Engineer: What surface does this antibody Fv cover?

Analyst: A helical, lysine-rich face with exposed methionines, on a GatB/YqeY domain-containing protein from Campylobacterota. Every structure and effect on binding here is a model's prediction rather than a measurement.

Engineer: Numbering runs sequentially along each chain. The target is: MTITELKKMMIKAKKEDKTKANALMMLVDTAQKLAKEKNEEVTEKHIIEAAKKLAKMAKESIEAGMEEAKKELAIYEEFLPKMLNEEETKKVIEEIINEIGGKNIGEIMKRLKQRGDVDLGLANKIIKSI

The starting Fv is: VH: QVQLQESGPGLVKPSETLSLTCTVSGFSVSKYFWHWVRQAPGKGLEWLGVIFMAGATLYNTPFTSRLTISVDTSKNQFSLKLSSVTAADTAVYYCARDTGTYLDHWGQGTLVTVSS VL: EIVLTQSPDFQSVTPKEKVTITCRASQSVTDILHWYQQKPDQSPKLLIKHASTLLSGIPSRFSGSGSGTDFTLTINSLEAEDAATYYCQQSLDDPLTFGQGTKLEIK

Here is the predicted structure of the unmutated complex.
Amino acid sequence: MTITELKKMMIKAKKEDKTKANALMMLVDTAQKLAKEKNEEVTEKHIIEAAKKLAKMAKESIEAGMEEAKKELAIYEEFLPKMLNEEETKKVIEEIINEIGGKNIGEIMKRLKQRGDVDLGLANKIIKSI
Amino acid sequence: QVQLQESGPGLVKPSETLSLTCTVSGFSVSKYFWHWVRQAPGKGLEWLGVIFMAGATLYNTPFTSRLTISVDTSKNQFSLKLSSVTAADTAVYYCARDTGTYLDHWGQGTLVTVSS
Amino acid sequence: EIVLTQSPDFQSVTPKEKVTITCRASQSVTDILHWYQQKPDQSPKLLIKHASTLLSGIPSRFSGSGSGTDFTLTINSLEAEDAATYYCQQSLDDPLTFGQGTKLEIK
């Protein structure tokens, strides 16, 4: 996903769905600001980072009773890595244990962190239970 | 019955900041997207930028270092600041409402002259 | 940047005649092409949105057609009040751009 592709999605949404267009433009704007802070060109990593930040803010708004933020949250979540569920996480942990030949928690967590789609708190809980 | 009215100084000195305000009536500024467009004397229309409902902005490339568009929801207004102006910035400045992909309501325009 | 090129730049036209103004985009804008009328010393006024949809209150003598790169604004029976400059505008791609304008005069 490039910043140009994201802008095109925003423009297409403007024709029929102002809320979606606005959310996508917030994503563009936030990604550009994050890249500028590091004197970098905008890349997919900045878009993902922006999506995480905006999703967090939308969740806080929902908890404060702003139901309208649920649509925005759903839009931002489309740009986040899909997180493995408990069963999927356990399967990956077992595969890593087999590959390294043991239950070295530090090595397991390092490999899980490198994946980017694993809840490390959940993973630690699973490792301790097996 | 959306109405837009530009206001601000008609004369700005070179190197200073051009500052304009668009006052919106008939609808909430927080519900639409808002544009600034300018037109130099005898010339065509030039898009400057847009501000979205939550304050995100998109600026035309030549203006990205000099242009700031902002919104004040308490006054139902949005504003333009253009820094480091030269004679080339002399134009009629329009504010406009975006309800999709097109500009359906325009202010009457205000002439800003950059001269010493 | 999508460049919109209008033709002609200027046209002198007799009342009651049919007028055709074209807008050519440097790449496809689908139907996201709009037409504005600007009378002397006035702000632009939206006439046609999405290539062919006439705005409420605009006389039926105005019509628009086209898709992709080639678009036409037609005035079927020109009236004196139609003397103005006409602009096409696209917003499919950033930045939003206007054509250079077509000035219509009577006679």

What does heavy-chain F52A do?

Analyst: It ranks higher and becomes the parent sequence, the base for further mutations. In CDR-H2, phenylalanine lies against target M10 and M25, while alanine keeps only M25. Heavy-chain F33 trades target K18 for M25, though heavy-chain M53 loses its backbone hydrogen bond to target N22 and heavy-chain A54 eases off M26. Less bulk may let the loops settle around M25.

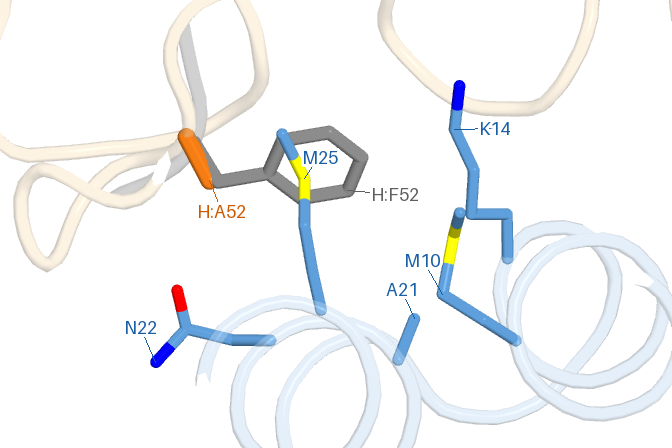
Heavy-chain F52A near target M10 and M25, with the old side chain gray, the new one orange and target residues blue. These views use one predicted model apiece and draw its polar contacts as dashes; a bond that most other predictions lack is treated as absent in the text.

Engineer: And heavy-chain T101L?

Analyst: Predicted binding is far weaker. This CDR-H3 threonine grazes target I11, K14 and K15, and with leucine the Fv cannot be placed reliably. There may be too little room for a larger, nonpolar side chain.

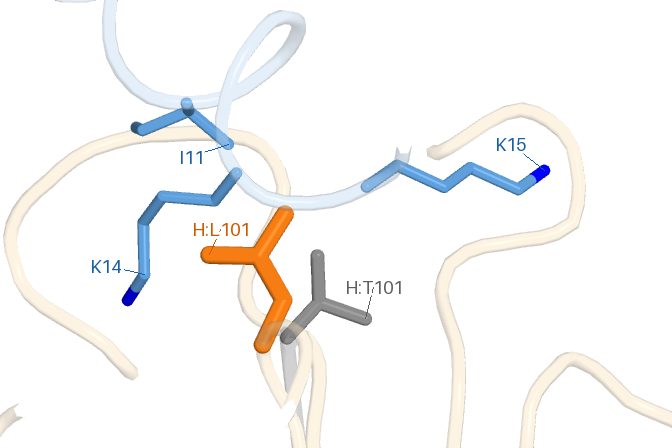
Heavy-chain T101L overlaid on the parent pose, beside target I11, K14 and K15.

Engineer: How about light-chain D94S?

Analyst: It ranks lower. The CDR-L3 aspartate forms a salt bridge with target K7, whereas serine only brushes target D29 in a changed pose. The charge pair probably helps orient the Fv.

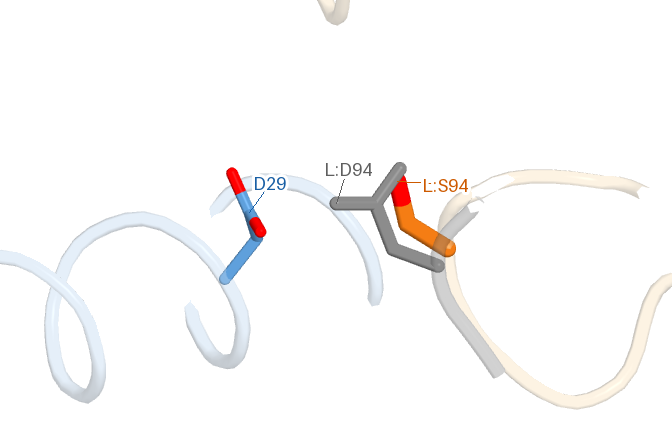
Light-chain D94S near target D29, with the parent overlaid on the variant's pose.

Engineer: The next round pairs heavy-chain T101I with light-chain D31G.

Analyst: That variant is far inferior by the score, with no dependable pose. Glycine cannot make the CDR-L1 aspartate's salt bridge to target K15, and isoleucine enlarges the threonine beside that same lysine. Either could be responsible.

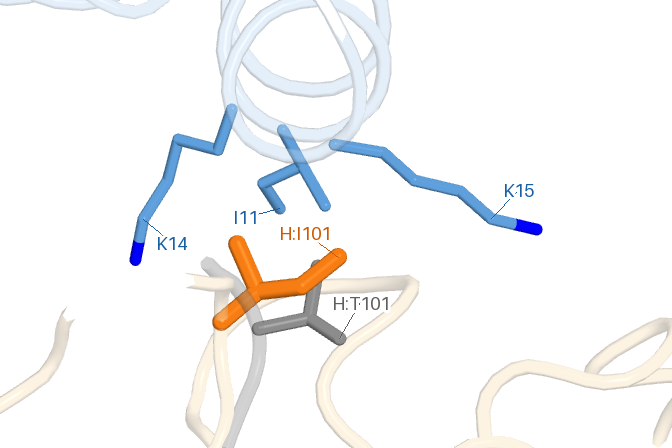
Heavy-chain T101I overlaid on the parent pose, beside target I11, K14 and K15.

Engineer: What happens with heavy-chain M53D?

Analyst: It ranks about level, so the parent sequence stays. The CDR-H2 methionine rests against target N22, and aspartate hydrogen-bonds to it instead, apparently an even trade.

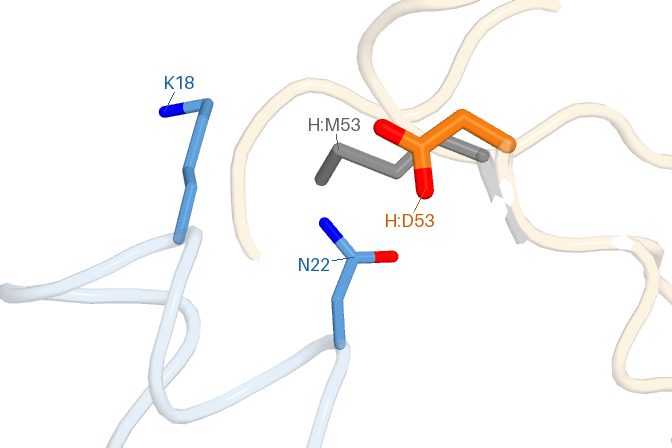
Heavy-chain M53D beside target K18 and N22.

Engineer: And light-chain S91T?

Analyst: Predicted binding is weaker. Both side chains only skim target I11 from CDR-L3, and heavy-chain T101 gains contact with target K14. The contacts don't explain the drop.

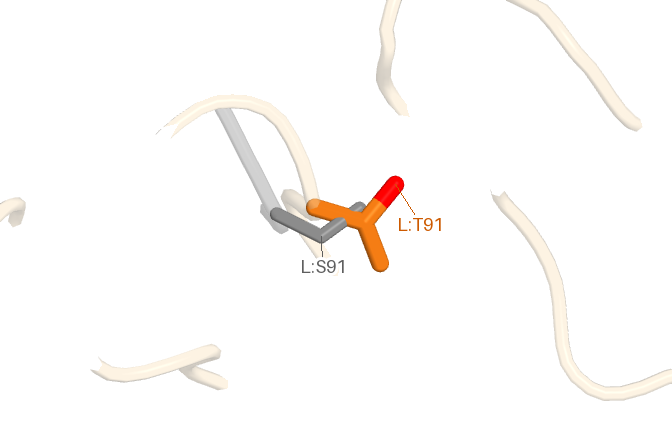
Light-chain S91T, with no target residue near enough to draw.

Engineer: What about heavy-chain M53F?

Analyst: The rank is essentially unchanged, and methionine stays. Phenylalanine leans on target N22 as methionine does. With aspartate also tolerated, this position seems permissive.

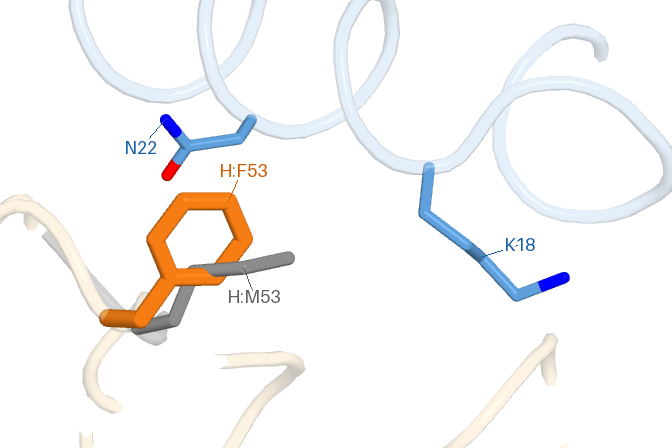
Heavy-chain M53F beside target K18 and N22.

Engineer: How do heavy-chain F33I and light-chain D31S fare together?

Analyst: They rank lower. The pose shifts, and where the CDR-H1 ring meets target K14, A21 and M25, isoleucine meets N22. Serine reduces the salt bridge with target K15 to a faint touch. Lost aromatic packing and lost charge are both plausible causes.

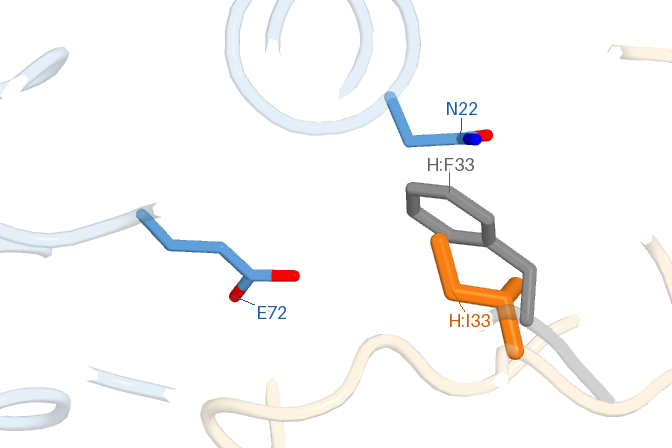
Heavy-chain F33I near target N22 and E72, with the parent overlaid on the variant's pose.

Engineer: And heavy-chain L58D with heavy-chain G100Q?

Analyst: Modelled binding is much weaker, and no trustworthy pose emerges. In the parent sequence, the CDR-H2 leucine covers target M25 and the CDR-H3 glycine just reaches target K14. A charge may suit methionine poorly, or glutamine may crowd the loop. This round cannot separate them.

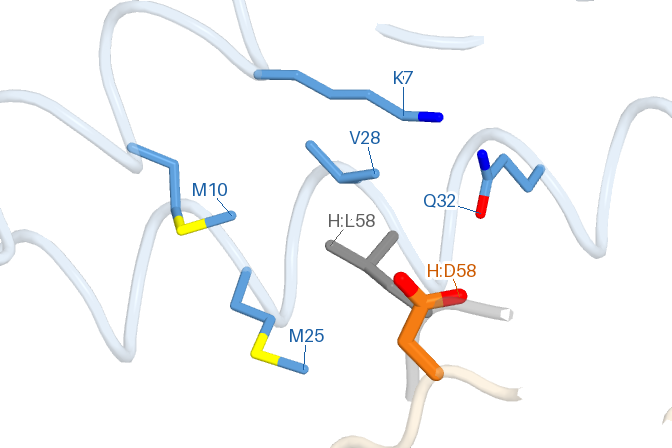
Heavy-chain L58D with target K7, M10, M25, V28 and Q32.

Engineer: What does light-chain T30D do?

Analyst: It is superior by the score and joins the parent sequence. The CDR-L1 threonine has no consistent partner, while aspartate forms a salt bridge with target K12. Pairing another of this face's positive charges is the likely benefit.

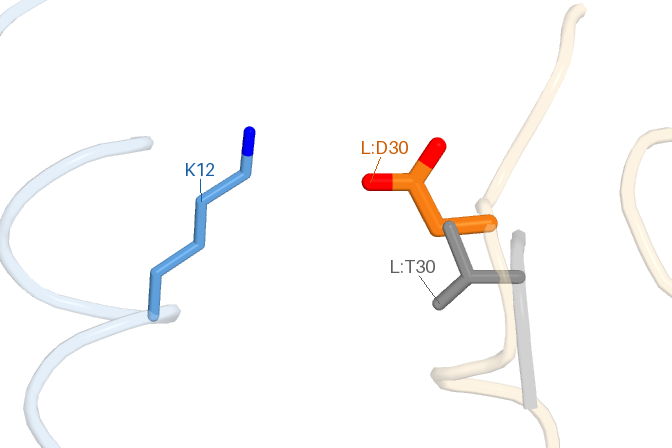
Light-chain T30D beside target K12.

Engineer: How about heavy-chain G55A with light-chain L92R?

Analyst: The pair is inferior by the score. The CDR-L3 leucine lightly touches target K8, I11 and K12, and arginine puts a positive charge near K8, which suggests repulsion. Glycine and alanine in CDR-H2 both graze target D29, but that mutation may contribute too.

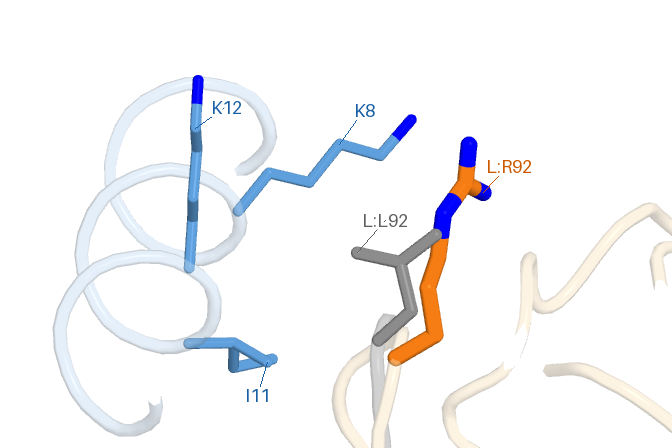
Light-chain L92R near target K8, I11 and K12.

Engineer: And heavy-chain I51R?

Analyst: It ranks lower. Isoleucine's slight contact with target M25 disappears, and arginine finds no stable partner, although heavy-chain G100 gains a backbone hydrogen bond to target K14. These contacts explain little, so perhaps isoleucine supports the shape of CDR-H2.

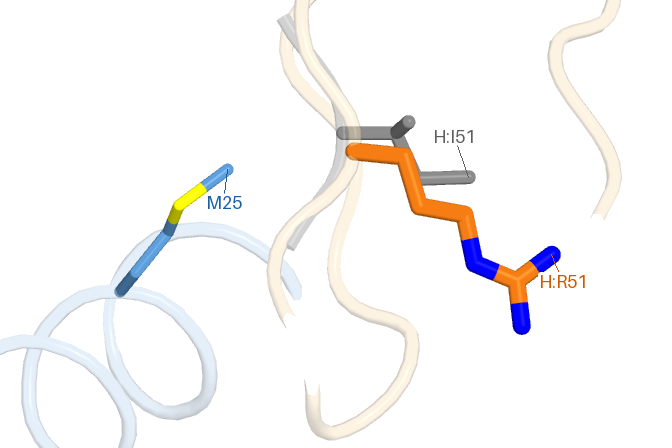
Heavy-chain I51R near target M25.

Engineer: What comes of heavy-chain L58Y with light-chain D31S?

Analyst: That combination ranks far lower, and its placement is uncertain. Tyrosine may be too bulky for leucine's spot on target M25, while serine again removes the charge facing target K15. Neither effect is isolated.

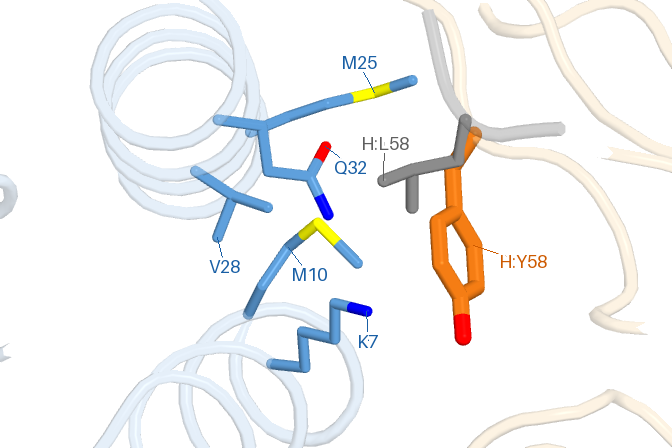
Heavy-chain L58Y with target K7, M10, M25, V28 and Q32.

Engineer: And heavy-chain A54G with heavy-chain T99A?

Analyst: Predicted binding is stronger, and both carry forward. In CDR-H2, glycine brushes target N22 as well as the M26 that alanine reaches. In CDR-H3, position 99 loses its backbone hydrogen bond to target K18, but heavy-chain K31 makes one and heavy-chain M53 settles against that lysine. Light-chain D93 gains contact with target K8, while heavy-chain V50 leaves target M25. Smaller side chains may let the loops reseat, though neither mutation can be credited alone.

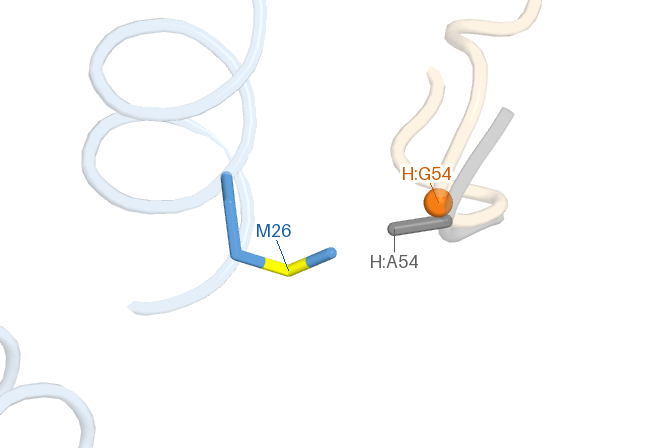
Heavy-chain A54G near target M26.

Engineer: Which design ranks highest overall?

Analyst: The one carrying heavy-chain F52A, A54G and T99A with light-chain T30D. It ranks far higher than the start, with a confidently predicted interface: VH: QVQLQESGPGLVKPSETLSLTCTVSGFSVSKYFWHWVRQAPGKGLEWLGVIAMGGATLYNTPFTSRLTISVDTSKNQFSLKLSSVTAADTAVYYCARDAGTYLDHWGQGTLVTVSS VL: EIVLTQSPDFQSVTPKEKVTITCRASQSVDDILHWYQQKPDQSPKLLIKHASTLLSGIPSRFSGSGSGTDFTLTINSLEAEDAATYYCQQSLDDPLTFGQGTKLEIK

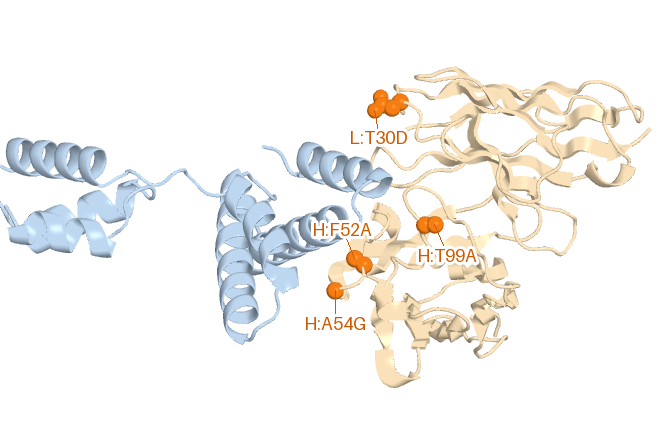
The whole final complex, with the target pale blue, the binder pale orange and side chains that differ from the start as orange spheres.

Engineer: So what does this target want from a binder?

Analyst: The predictions favor acidic side chains facing its lysines. Heavy-chain D98 pairs with target K14, and light-chain D31, D93 and D94 pair with target K15, K8 and K7. Light-chain D30 is favored too, although its bridge to target K12 is not among the final design's contacts.

They also favor nonpolar packing around target M25, from the ring of heavy-chain F33 together with heavy-chain L58, A56 and A52, where alanine outranks phenylalanine. Small residues at heavy-chain 54 and 99 are favored as a pair, and heavy-chain 53 accepts varied chemistry.

Avoid larger nonpolar residues at heavy-chain 101, arginine at heavy-chain 51, threonine at light-chain 91 and losing the acid at light-chain 94. On the less direct evidence of paired mutations, the predictions also favor keeping heavy-chain F33, L58 and G100 and light-chain D31, and keeping positive charge away from target K8.